The binder covered a mostly helical surface of an ArsC/Spx/MgsR family protein from Lactococcus garvieae. One target helix offered aliphatic side chains and a serine, with charged residues at one end, and beside it a short loop led into a helix bearing a phenylalanine. Nothing was assayed; all structures and effects on binding were computed predictions.

Target sequence: MMTIRVYYRGSCNSSRRALEWFEKYGLEIEEKSIRKLTREDLIHFLSLSDDGIPSVMKRESGSRASVQKALALFKTMTFNEAVQYLLSHTDLIRTPLVLEKNKHMIGYNEEEVQKFLPKAYRRQKSLR

Starting minibinder, 69 residues: MIEELIEEVKKDSRIDYKYVATLLFRELRKIIDEYEGEDEDEEELFEEREKLIEEFDAIYEAIRAKEQQ

The binder's second and third helices made most of the contacts. Its L24, F25 and I53 gathered around target F79, while D57 hydrogen-bonded to that residue's backbone. Binder R29, E50 and R64 formed salt bridges with target D50, R39 and E81, respectively.

With L28Y/D57N/R64Q, the binder was predicted to grip the target far worse than the starting design. The mutant could not be placed reliably, so only the old contacts offered clues. L28 had grazed target S47, D57 had held the backbone of target F79, and R64 had paired with target E81. Removing both charges may have weakened those polar anchors.

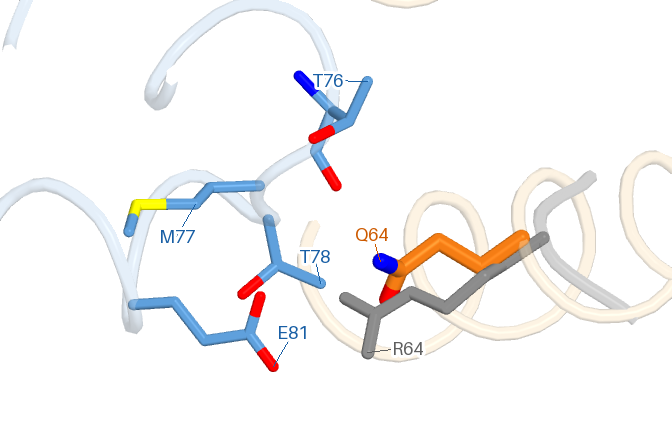
R64Q on the starting pose near target T76, M77, T78 and E81, with the old side chain gray, the new one orange and target residues blue. Here and below, any dashes link polar atoms that lie close in one sampled model; a bond that most other predictions lack is treated as absent in the text.

The predicted affinity of Y35F/R49M/E61L sank far below that of the start, again without a dependable pose. Y35 had lain at the fringe near target K101 and N102, and E61 against target T78. R49 had hydrogen-bonded to target H44 and S47, which methionine could not reproduce, although its share of the loss was not isolated.

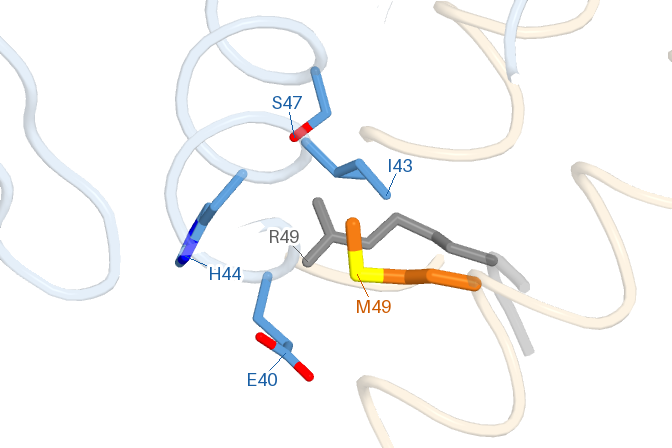
R49M beside target E40, I43, H44 and S47.

Once F25Y/E42W/E61S was made, the binder was expected to hold on about as tightly as before. Y25 kept the contacts with target G52 and F79 and added a hydrogen bond to the backbone of target I53. W42 reached target M2, H44 and K101, where glutamate had made no lasting contact. S61 removed a negative charge near target E81 but largely let go of target T78. The added contacts brought no net benefit, and the starting design was kept.

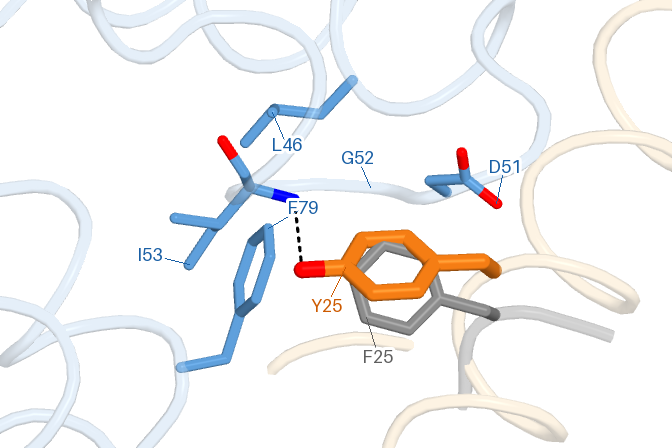
F25Y among target L46, D51, G52, I53 and F79.

As a variant of the starting design, E38N/E50Q/I53F was modelled as a much weaker binder, with no trustworthy placement. E38 had only brushed target K101, but E50Q removed the charge that paired with target R39. Binder I53 had sat against target I43 and F79, where a rigid phenyl ring may have been too bulky.

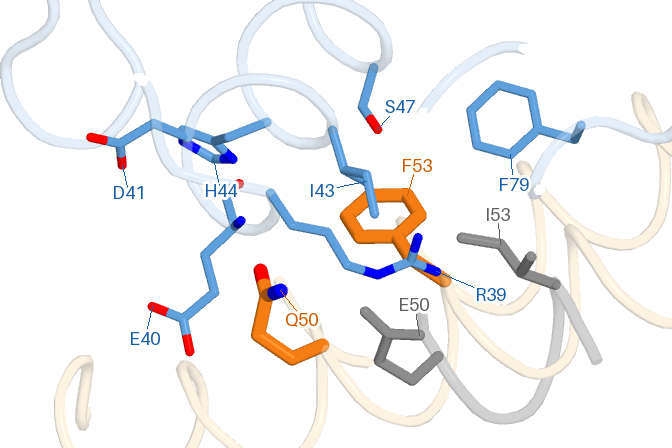
I53F and E50Q on the starting pose, near target R39, I43 and F79.

The computed interaction of L28Q/R29Q/E38R/R49K lost strength against the start, and its geometry was uncertain. R29 had bridged to target D50 and bonded to the backbone of target S47 and S49, while R49 had bonded to target H44 and S47. Glutamine and lysine perhaps could not maintain that network. L28 and E38 had been marginal contacts.

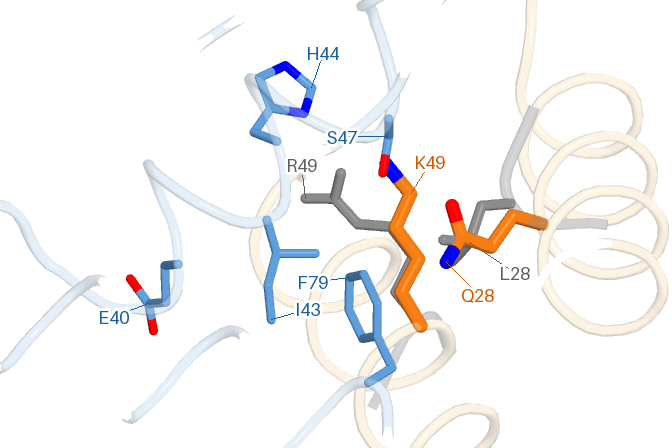
R49K and L28Q on the starting pose, near target I43, H44, S47 and F79.

With L24M/I32W/L45I, the predicted grip was worse, and no clear binding mode emerged. L24 had rested on target F79, I32 on target S47 and L48, and L45 only lightly on target H44. Tryptophan at position 32 was the largest change in size and may have crowded the target helix.

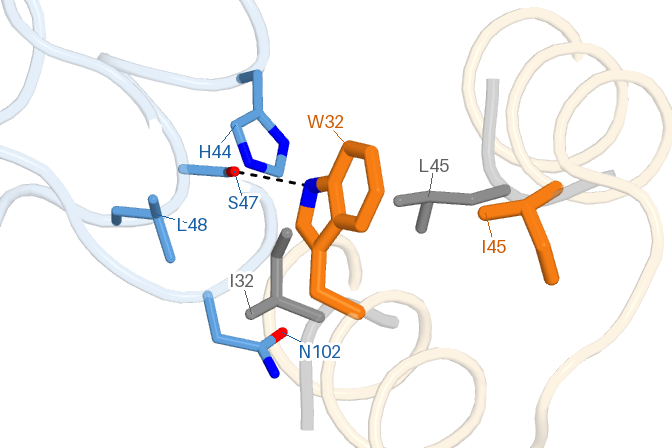
I32W and L45I near target H44, S47, L48 and N102.

The expected affinity of E36S/L45I/F46I/D57N fell far below that of the start. E36 and L45 had been peripheral, whereas F46 had leaned on target E40 and D57 on target T78 and N80. This mutant could not be positioned with confidence either. It shared D57N with an earlier poor performer, which suggested, without proving, that the backbone at target F79 preferred a carboxylate partner, as the first turn of a helix often does.

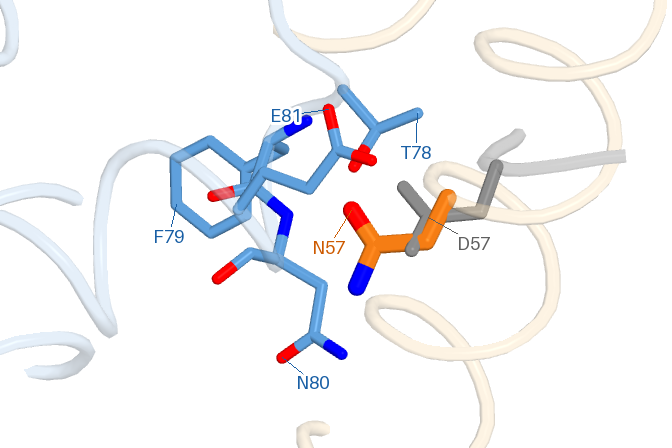
D57N on the starting pose, beside target T78, F79, N80 and E81.

Once F46W/E48K/Y60F was made, the binder was predicted to grip far more tightly than the start. All three mutations lay in the third helix. W46 kept the contact with target E40 and extended to target I43, and the ring at position 60 shifted from target M77 and T78 to T78 and F79. Position 48 made no steady contact before or after. Elsewhere, D57 gained a hydrogen bond to target T78, and Y17 moved from target T76 to F74. Better burial of nonpolar surface by the two rings was a plausible explanation. This became the best design so far.

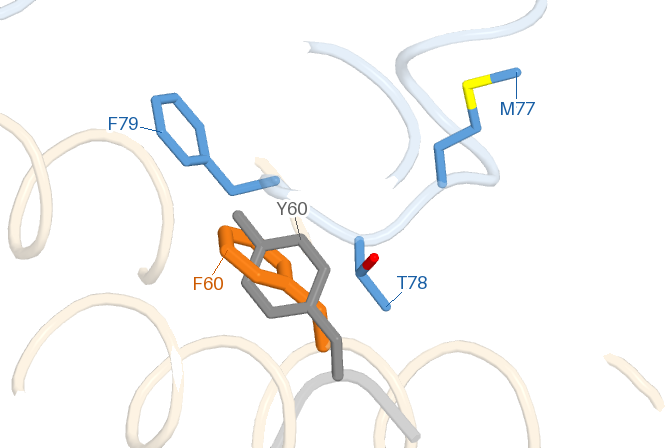
Y60F against target M77, T78 and F79.

As a variant of that new design, L28I/I32V/E36L/W46Y was computed to be a much weaker binder. I28 still met target S47, and L36 stayed at the fringe. However, V32 retained only target S47, giving up H44 and L48, and Y46 retained target E40 but lost I43. The two smaller side chains apparently left the target helix less well covered.

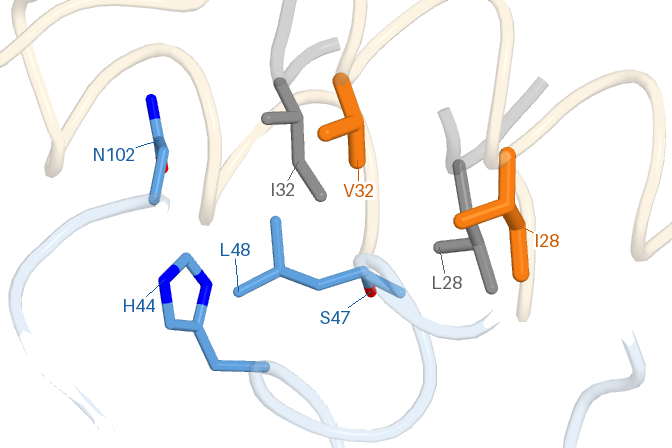
I32V and L28I near target H44, S47, L48 and N102.

The modelled interaction of E38D/E50N/I53V lost a great deal of strength and had no reliable pose. E38D was a modest change in a loop near target K101, but E50N removed the partner charge for target R39, and I53V trimmed a side chain touching target I43 and F79. These three positions had now fared badly together twice, so their contributions could not be separated.

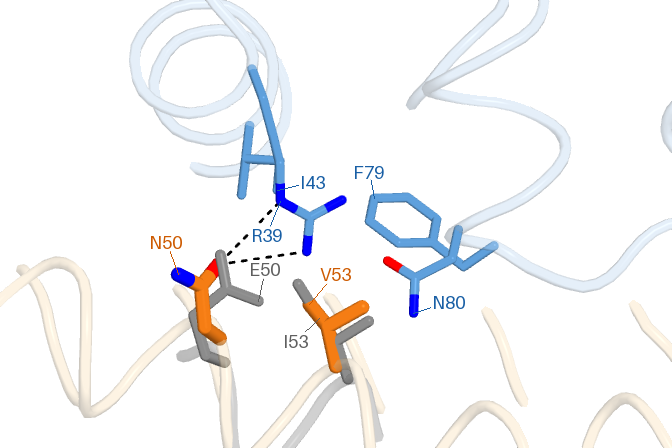
I53V and E50N near target R39, I43, F79 and N80.

With Y17N/F25L/L28V, the binder was predicted to hold the target less well than the best design so far. N17 traded the tyrosine's packing on target F74 for hydrogen bonds to the backbone of target F74, K75 and M77. L25 exchanged target G52 for S47, and V28 stayed on target S47. Meanwhile, W46 lost target I43 and R29 lost its salt bridge. The new hydrogen bonds, which would have to compete with water, seemingly did not make up the difference.

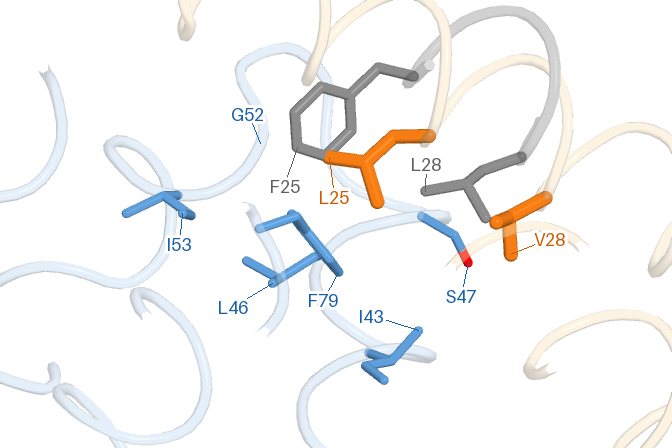
F25L and L28V among target I43, L46, S47, G52 and F79.

The predicted affinity of A21L/R49I/K66R rose above that of the best design so far. Alanine at position 21 had made no lasting contact, whereas leucine reached from the second helix to target F79. I49 gave up the hydrogen bond to target H44 and only grazed target I43, and position 66 remained off the interface. Added hydrophobic packing probably outweighed the polar losses, which included the bridge from R29 to target D50. Arginine at position 49 was thus dispensable here, and all three mutations were carried forward.

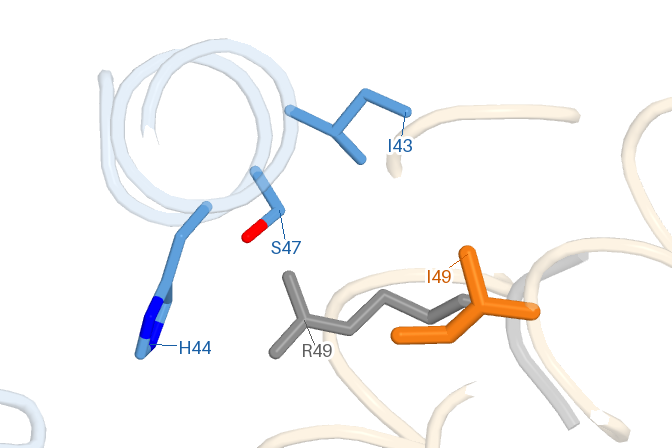
R49I beside target I43, H44 and S47.

Once F25L/L28I/F56Y/A58K was added, the binder was expected to grip more tightly still. L25 kept target L46 and F79 while exchanging G52 for S47, and I28 reached target I43 as well as S47. Positions 56 and 58 had no steady target contact in either form. L21 now also touched target I53, and R29 settled against target L48. Both F25L and L28I had appeared in losing mutants, so their value may have depended on their neighbours, perhaps on the newly installed L21. This became the best design so far.

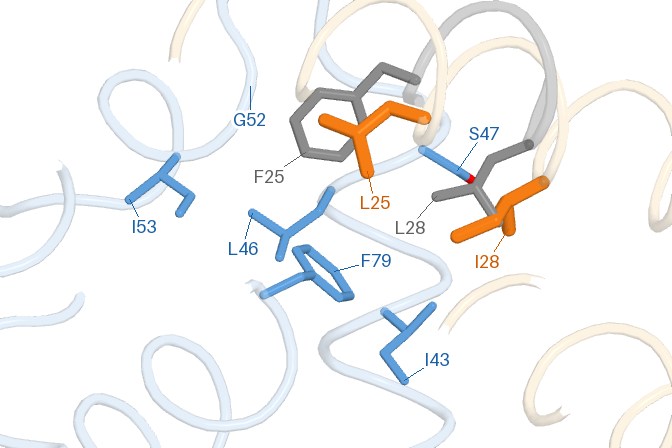
F25L and L28I among target I43, L46, S47, I53 and F79.

As a variant of it, Y17M/L24F/L25F/E50T was predicted to be a weaker binder. M17 lost the tyrosine's contacts with target F74 and K75, and T50 made a hydrogen bond to target R39 in place of the salt bridge. Both phenylalanines touched target F79, but L21 lost its hold on target I53 and F79, as though the larger rings had crowded it out.

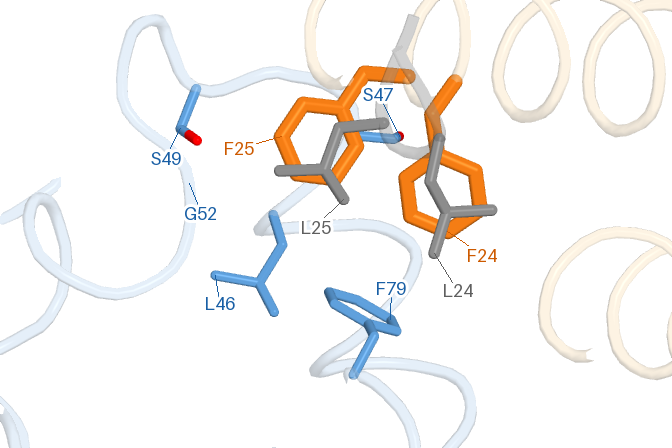
L25F and L24F near target L46, S47, G52 and F79.

The computed interaction of L21A/I28L/W46F/E61R lost strength against the best design so far. Three mutations restored starting residues, and each gave up packing: A21 no longer reached target I53 or F79, and L28 and F46 both lost target I43. R61, like the glutamate, only skimmed target T78. The result supported the value of covering these hydrophobic residues without singling out one mutation.

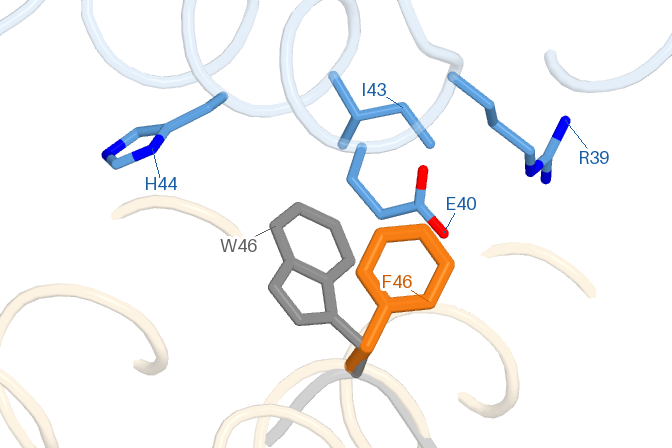
W46F beside target R39, E40, I43 and H44.

With L24K/L25M/E38R/R64K, the modelled grip was far worse. M25 kept the leucine's contacts, and position 38 stayed clear of the target. K24 still lay on target F79, but brought a charge to a hydrophobic cluster. K64 lost both the salt bridge to target E81 and the hydrogen bond to the backbone of target T76, a double role better suited to arginine's forked head group. Y17 also came away from target F74 and K75. The two lysines seemed the likeliest causes.

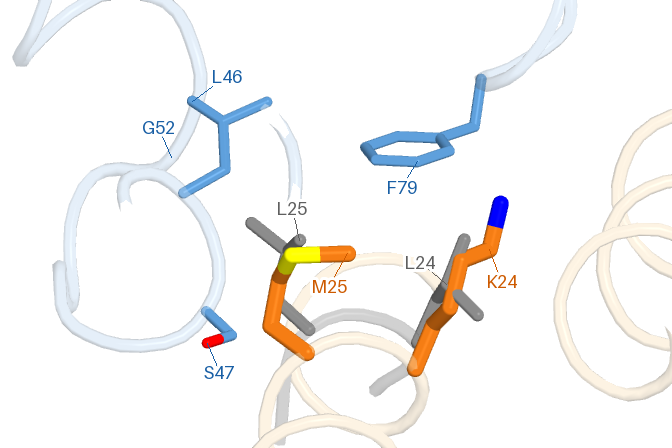
L25M and L24K near target L46, S47, G52 and F79.

The best design overall combined F46W/E48K/Y60F, A21L/R49I/K66R and F25L/L28I/F56Y/A58K, and was predicted to bind far better than the start, with a confidently modelled interface.

Final sequence: MIEELIEEVKKDSRIDYKYVLTLLLREIRKIIDEYEGEDEDEEELWEKIEKLIEEYDKIFEAIRAREQQ

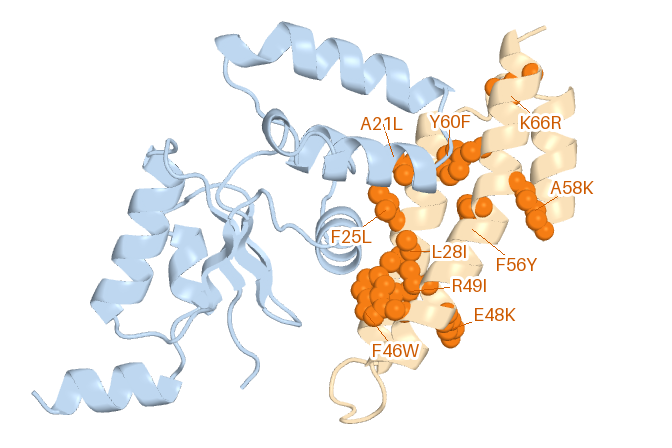
The final complex, with the target pale blue, the binder pale orange and side chains that differ from the start as orange spheres.

The predictions favored a binder that surrounded target F79 with nonpolar side chains: leucines at positions 21, 24 and 25, isoleucine at 53 and phenylalanine at 60. Along the neighbouring target helix, they favored binder I28 and W46 over target I43, and binder I32 against target H44. Around this core, the preferred design kept Y17 on target F74 and K75, E50 paired with target R39, D57 bonded to target T78 and the adjacent backbone, and R64 paired with target E81.

Because the mutations came in groups, the things to avoid were also inferences: neutralizing binder E50 or D57, replacing R64 or Y17, putting a charge at position 24, placing rings at both 24 and 25, shrinking L21 or W46, and changing the size of binder I32 or I53. Extra hydrogen bonds and peripheral contacts did not by themselves improve predicted binding. The gains came with fuller packing on target I43 and F79 while the polar anchors at binder positions 50, 57 and 64 stayed in place.